# Substitutions in a minibinder against CheA

The target was the chemotaxis histidine kinase CheA from Rhodobacterales, possibly a single domain of it.

Target sequence: MIEHQKDLSYDDRIAQVRKRFIHTLKDRLDDVLNVVQGEPESSGGETHVRKVHRLLHDMSGNAAMLELDTIEQIVRKGVDIAEHVDTTGADLTQTQITALEAIIQDAHAAAAQLREHYSTL

Starting minibinder: GDEELKAQIMALVAKLPPEQRAELEKPLNKFLRRHFRSVAEGKPIDEDQLAAELREIQPAAIEHLEIDDADRFVNLAAKL

The two are predicted to dock like this:
Amino acid sequence: MIEHQKDLSYDDRIAQVRKRFIHTLKDRLDDVLNVVQGEPESSGGETHVRKVHRLLHDMSGNAAMLELDTIEQIVRKGVDIAEHVDTTGADLTQTQITALEAIIQDAHAAAAQLREHYSTL
Amino acid sequence: GDEELKAQIMALVAKLPPEQRAELEKPLNKFLRRHFRSVAEGKPIDEDQLAAELREIQPAAIEHLEIDDADRFVNLAAKL
């Protein structure tokens, strides 16, 4: 085997794709936190709760595809809350907002650990 | 849009080397037709089966697509 990038094994390839996604996590988590804490101002025809659900689901789906289990499991908790509320047609309660904030904080901590891990690769 | 998402995923699969494409293209197209039919009919999504089907093609996409296309495949599949 010559060369490094083009001849990388699957493990090296998935690490590159993971690293790119991990680099987006802080901004994605900041964005969803801003929506959770912001005024219920929907744009583009999307409800506040549906926007929270979409942002969390996109994150969880990416983590699942990349086998980043810790992030996926933490974010899935938020997806379940938002999906439930969206299904009922209600708005997030203060209790649910507080739960989402805690989940996002846990995800931030896990993302920071992943960034540290992947900084040596 | 379901039709557009499917078309975008299949366009990336069409970029795979011939050997990988020959193995994966038809099964994935069949799965996606079934998946979006279920969505259109309002049926619950079997998330475990969805994950299992995507795991059949994920390694080929990661290994053989250009890195930007691999990222895009992951992002598109995440929306299913």

The structures and binding effects described here were predicted by computation, and none was measured.

## 1. Asp71→Glu/Phe73→Ile

The predicted outcome for Asp71→Glu/Phe73→Ile, against the starting design as baseline, was a large loss. In binder helix 4, Phe73 had rested against target Met65, while Asp71 only grazed target Val17 and Arg20. The candidate could not be placed reliably, so disruption of the methionine contact was only a possible cause.

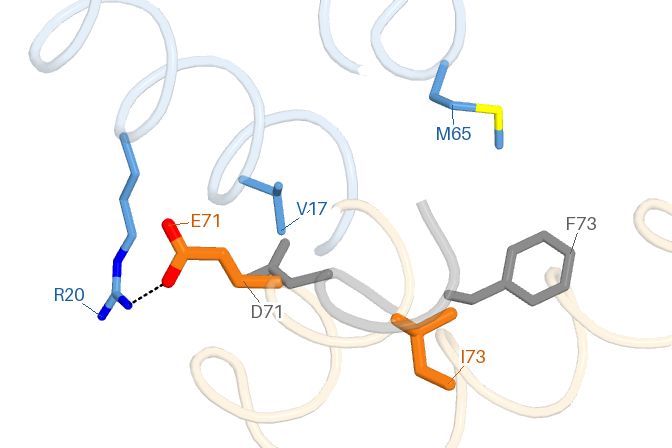
Asp71→Glu/Phe73→Ile near target Val17, Arg20 and Met65, with old side chains in gray, new ones in orange and target residues in blue. The close-ups each come from a single predicted structure, whose polar contacts are dashed; the discussion ignores those that don't recur across predictions.

## 2. Asn75→Leu

The Asn75→Leu variant showed much poorer predicted binding. The helix 4 asparagine had hydrogen-bonded to target Asn62, which a leucine side chain cannot do. No dependable pose emerged, but this lone substitution suggested that the site suits a small polar group.

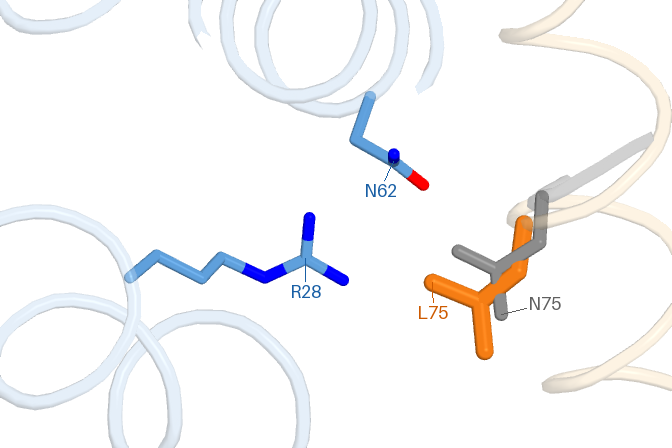
Asn75→Leu beside target Arg28 and Asn62.

## 3. Glu47→Tyr/Val74→Ile

Where Glu47→Tyr/Val74→Ile was made, predicted affinity climbed. Glu47, in binder helix 3, had lacked a stable partner, whereas the tyrosine lay against target His57. Ile74 kept the valine's contacts with target Asn62, Met65 and Leu66, perhaps filling that patch better. Binder Arg55 also gained a hydrogen bond to the backbone of target Ala64. Either substitution could have been responsible, and both entered the baseline.

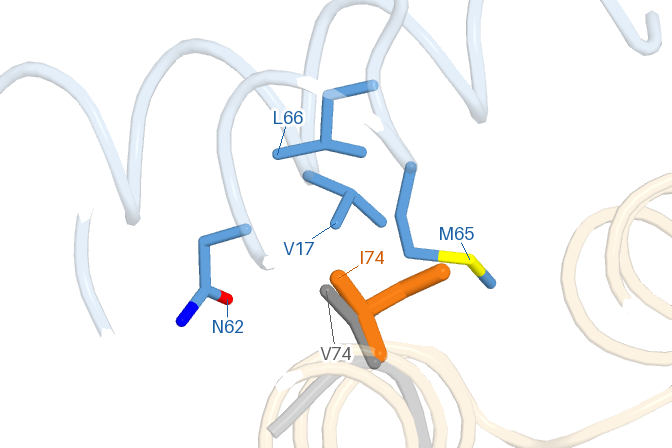
Val74→Ile among target Val17, Asn62, Met65 and Leu66.

## 4. Ile62→Gln/Asn75→Tyr

With Ile62→Gln/Asn75→Tyr, the modelled binder held the target far less firmly. Binder Ile62, in helix 3, had nestled among target Tyr10, Arg13, Ile14 and Val17, a largely nonpolar setting unlikely to suit an amide. Asn75 was only brushing target Arg28 and Asn62 in this baseline, though tyrosine added considerable bulk. Without a trustworthy pose, the two effects could not be separated.

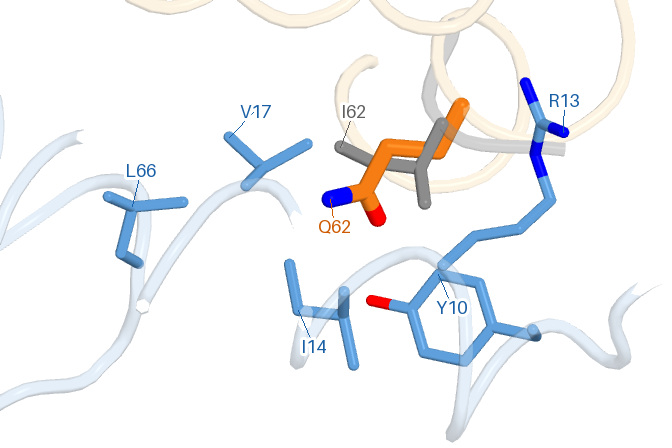
Ile62→Gln, laid onto the earlier design's pose, with target Tyr10, Arg13, Ile14, Val17 and Leu66.

## 5. Arg55→Lys/Phe73→Tyr

In terms of predicted binding, Arg55→Lys/Phe73→Tyr was a step backward from the baseline. The lysine preserved the hydrogen bond to the target's Ala64 backbone and also touched its Met65. Tyr73, however, lost hold of that methionine, as did binder Gln58 and Ala77. Thinner coverage of this hydrophobic side chain may have outweighed gains elsewhere, including a salt bridge from binder Asp71 to target Arg20.

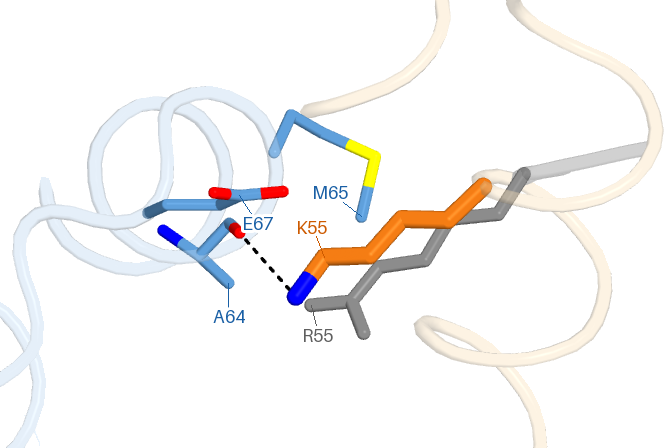
Arg55→Lys near target Ala64, Met65 and Glu67.

## 6. Ala51→Asn/Glu66→Asp

Predicted binding after Ala51→Asn/Glu66→Asp was far better than that of the baseline. Ala51, in binder helix 3, had made no lasting contact; the asparagine reached target Ala64 and hydrogen-bonded to target Glu72. Binder Asp48 also picked up a salt bridge to target Arg76. Loop residue 66 merely skimmed target Arg13 before and after, making position 51 the likelier, though unproven, source of the gain. The pair was carried forward.

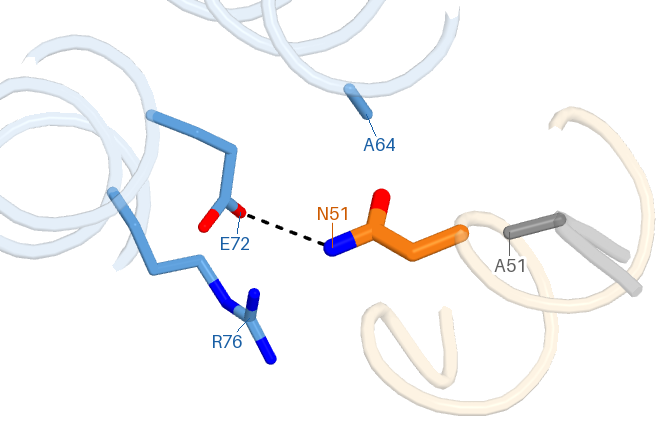
Ala51→Asn with target Ala64, Glu72 and Arg76.

## 7. Asn51→Arg/Ala78→Pro

The computed outcome for Asn51→Arg/Ala78→Pro was a heavy loss against the baseline. Binder Ala78 had sat against target Gly61 and Asn62, with a backbone hydrogen bond to target His57. Proline could have distorted helix 4 there, while arginine might have crowded the asparagine's site by target Ala64 and Glu72. The complex was too uncertain to test either idea.

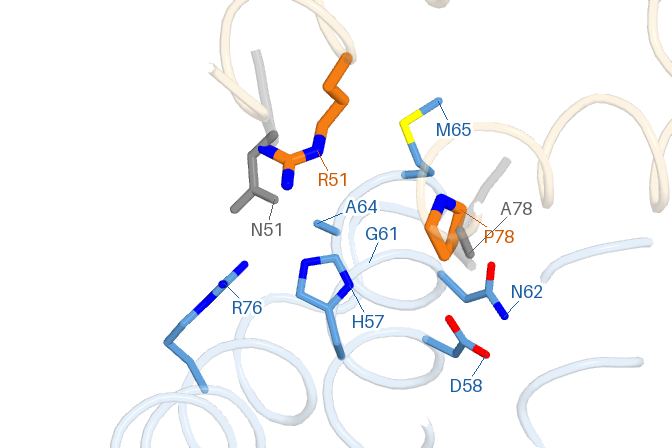
Asn51→Arg/Ala78→Pro with target His57, Asp58, Gly61, Asn62, Ala64, Met65 and Arg76.

## 8. Asp71→Ser/Phe73→Trp

The Asp71→Ser/Phe73→Trp variant showed poorer predicted binding. Binder position 71 traded contact with target Arg20 for target Val17, and the tryptophan failed to settle against target Met65. Polar links from binder helix 3 to target His53, Asp69 and Glu72 also disappeared. Every replacement of Phe73 had accompanied a loss, suggesting a particular fit for phenylalanine, although none was made alone.

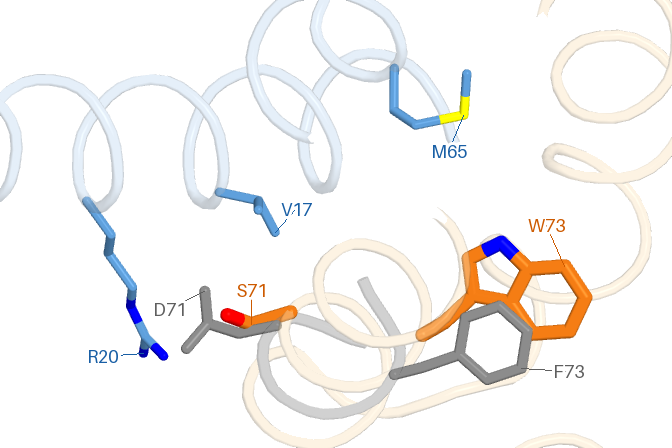
Asp71→Ser/Phe73→Trp near target Val17, Arg20 and Met65.

## 9. Leu50→His/Leu65→Asp

Where Leu50→His/Leu65→Asp was made, predicted affinity was preserved, and the baseline stayed. The histidine engaged target His57 more fully than leucine had. Binder loop residue 65 bonded to target Arg13 through its backbone, which probably explained its tolerance of a very different side chain. Elsewhere, binder Asn51 gained a hydrogen bond to target Ser60, while binder Asn75 lost one it had formed with target Arg28.

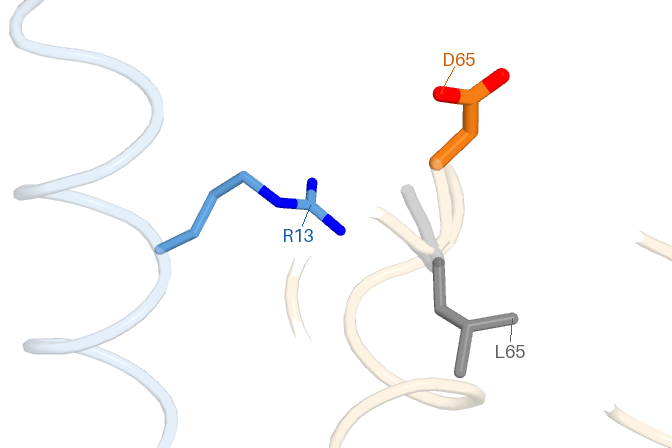
Leu65→Asp beside target Arg13.

## 10. Leu54→Met

With Leu54→Met, the binder was predicted to hold the target much less firmly. Both side chains touched target Met65 from helix 3, so the local contact did not explain the drop. Binder Tyr47 lost target His53 and Val79, however, and binder Asn51 lost target Glu72. The branched leucine may have seated the helix in a way that the longer, more flexible methionine could not.

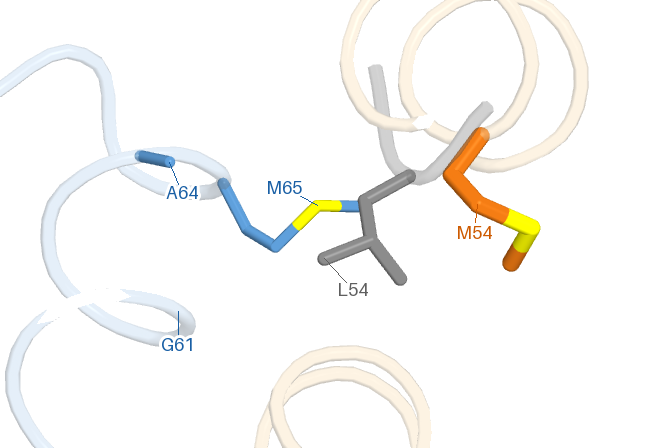
Leu54→Met with target Gly61, Ala64 and Met65.

## 11. Leu50→Arg

In terms of predicted binding, Leu50→Arg was an improvement, and it became the baseline. Leucine had scarcely reached target His57, whereas arginine lay along it and formed a hydrogen bond. Binder Asn51 also bonded to target Ser60, while binder Ala78 gave up its backbone bond to that histidine. Reach combined with a polar tip probably mattered, since histidine at position 50 had made contact without this bond and, in its pairing, without benefit.

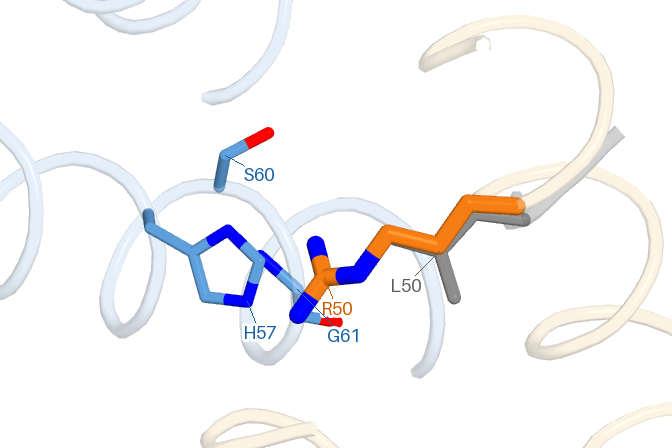
Leu50→Arg near target His57, Ser60 and Gly61.

## 12. Asn51→Leu

Predicted binding after Asn51→Leu was on par with the baseline, which kept asparagine. Leucine gave up hydrogen bonds to target Ser60 and Glu72 but rested against target Ala64 and Glu72, while binder Arg50 took over the serine. Filling this space with a medium-sized side chain thus seemed to matter more than the amide's bonds.

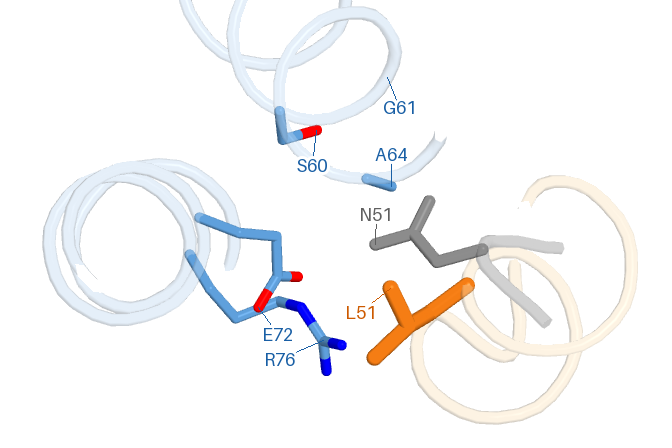
Asn51→Leu among target Ser60, Gly61, Ala64, Glu72 and Arg76.

## 13. Asp68→Gln/Asp71→Trp

The predicted outcome for Asp68→Gln/Asp71→Trp was a wash, and neither was kept. Binder position 68 lost its salt bridge to target Arg20, while the tryptophan spread across target Val17, Arg20, Phe21 and Thr24. The broader contact may have offset the lost charge pair, or both may have counted for little.

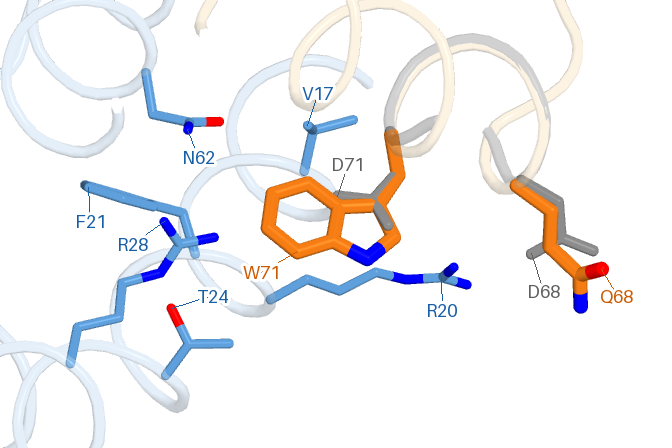
Asp68→Gln/Asp71→Trp with target Val17, Arg20, Phe21, Thr24, Arg28 and Asn62.

## 14. Tyr47→Glu/Asp48→Gln

The Tyr47→Glu/Asp48→Gln variant showed essentially unchanged predicted binding and was set aside. Tyrosine had hydrogen-bonded to target His53 and His57; glutamate bonded to target His57 and Ser60 and still touched target Arg76 and Val79. Gln48 kept contact with that arginine without the salt bridge. Glutamate, unengaged in the starting design, now found partners, so the aromatic ring appeared dispensable in this setting.

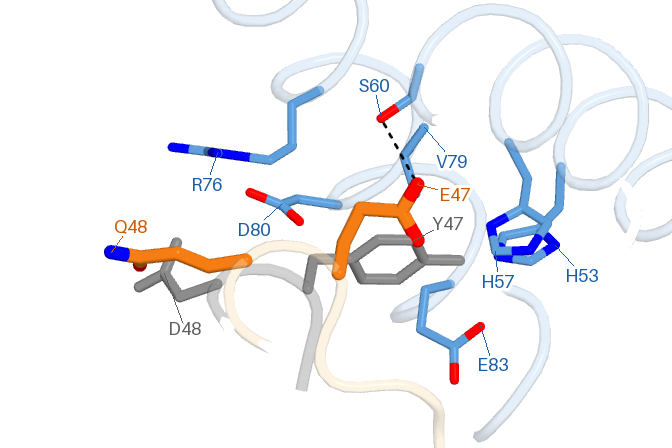
Tyr47→Glu/Asp48→Gln with target His53, His57, Ser60, Arg76, Val79, Asp80 and Glu83.

## 15. Ile62→Val/Ala78→Ile

Where Ile62→Val/Ala78→Ile was made, predicted affinity slipped. The shorter valine retained target Tyr10, Arg13 and Ile14 but no longer reached Val17. Ile78 extended the alanine's contacts to target Asp58 and Met65, yet binder Arg50 lost target His57 and binder Tyr47 lost its hydrogen bond there. An underfilled patch, displacement by the branched Ile78, or both could have been the cause.

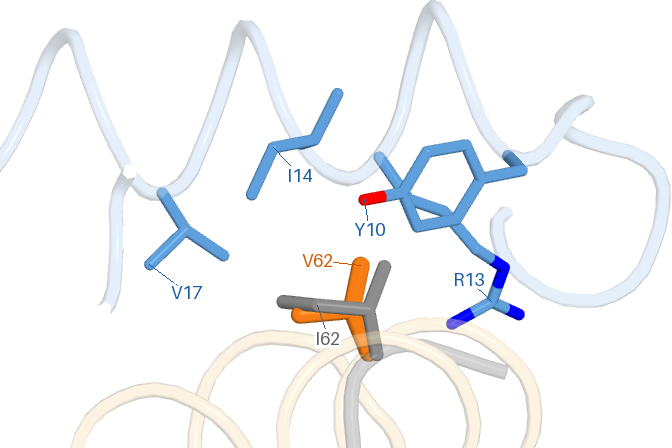
Ile62→Val among target Tyr10, Arg13, Ile14 and Val17.

## 16. Asp68→Val/Ala78→Glu

With Asp68→Val/Ala78→Glu, the modelled binder held the target about as firmly, leaving the baseline in place. Valine forfeited the salt bridge to target Arg20. Glu78 formed one with target Arg28, which binder Asn75 released, and hydrogen-bonded to target Asn62, but also approached the like charge of target Asp58. These effects may have cancelled, and position 78 evidently had room for more than alanine.

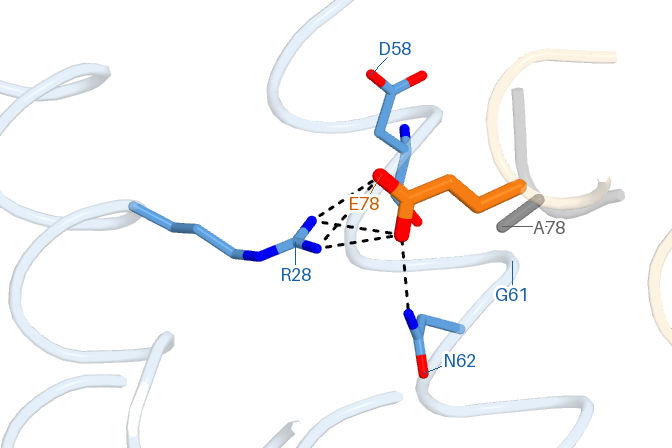
Ala78→Glu near target Arg28, Asp58, Gly61 and Asn62.

## 17. Asp66→His

In terms of predicted binding, Asp66→His was neither a gain nor a loss, and aspartate stayed. Either residue only brushed target Gln5 and Arg13, consistent with this binder loop position contributing little.

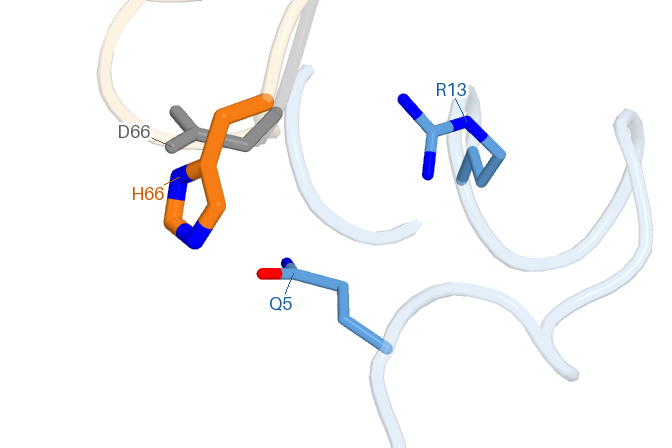
Asp66→His beside target Gln5 and Arg13.

## 18. Ala61→Val/Lys79→Gln

Predicted binding after Ala61→Val/Lys79→Gln was level with the baseline, so neither was adopted. The valine made fuller contact with target Met65, while the glutamine lost the lysine's salt bridge to target Asp58. Hydrogen bonds from binder Asn51 and Arg55 to target Ser60 and Ala64 also lapsed. The added nonpolar contact may have balanced these losses.

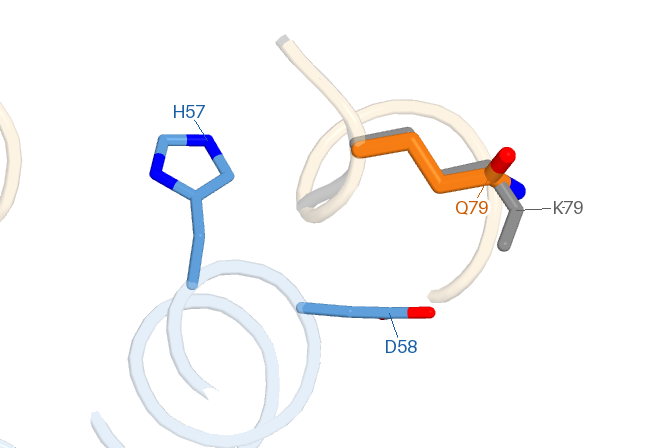
Lys79→Gln near target His57 and Asp58.

## The resulting design

The best design was candidate 11, carrying Glu47→Tyr/Leu50→Arg/Ala51→Asn/Glu66→Asp/Val74→Ile. It had a confidently modelled interface and was predicted to bind far better than the start.

Final sequence: GDEELKAQIMALVAKLPPEQRAELEKPLNKFLRRHFRSVAEGKPIDYDQRNAELREIQPAAIEHLDIDDADRFINLAAKL

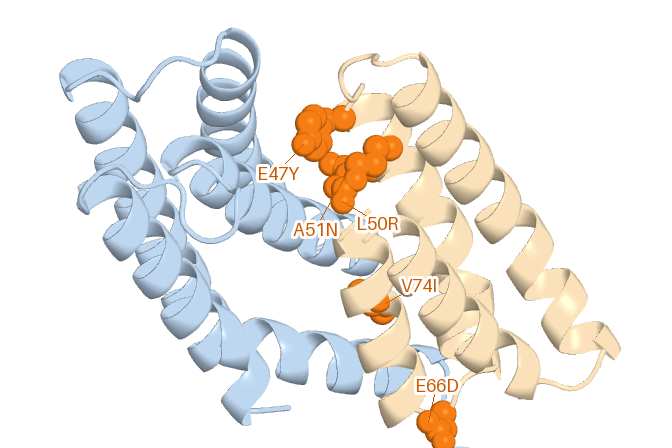
The final complex, with the target in pale blue, the binder in pale orange and side chains that differ from the start as orange spheres.

## What the target wants from a binder

The predictions favored close hydrophobic coverage of target Met65 by binder Leu54, Phe73 and Ile74, with binder Ile62 filling the patch at target Tyr10, Ile14 and Val17. Beside this core, they favored a long hydrogen-bonding side chain at binder position 50 for target His57, and a medium-sized one, asparagine or leucine, at 51 against target Ala64. Tyrosine or glutamate could serve at binder position 47, and a small polar residue looked safest at 75.

Binder positions 65 and 66 appeared permissive. The salt bridges from binder positions 48, 68 and 79 could each be given up in paired substitutions at no net predicted cost.

The clearest things to avoid were methionine at binder position 54 and leucine at 75, each very costly alone in the predictions. Replacing binder Phe73, shortening Ile62 or making it polar, and placing proline or isoleucine at 78 were also disfavored, though only on evidence from pairs. Throughout, the predictions favored preserving the fit of the core over simply adding contacts.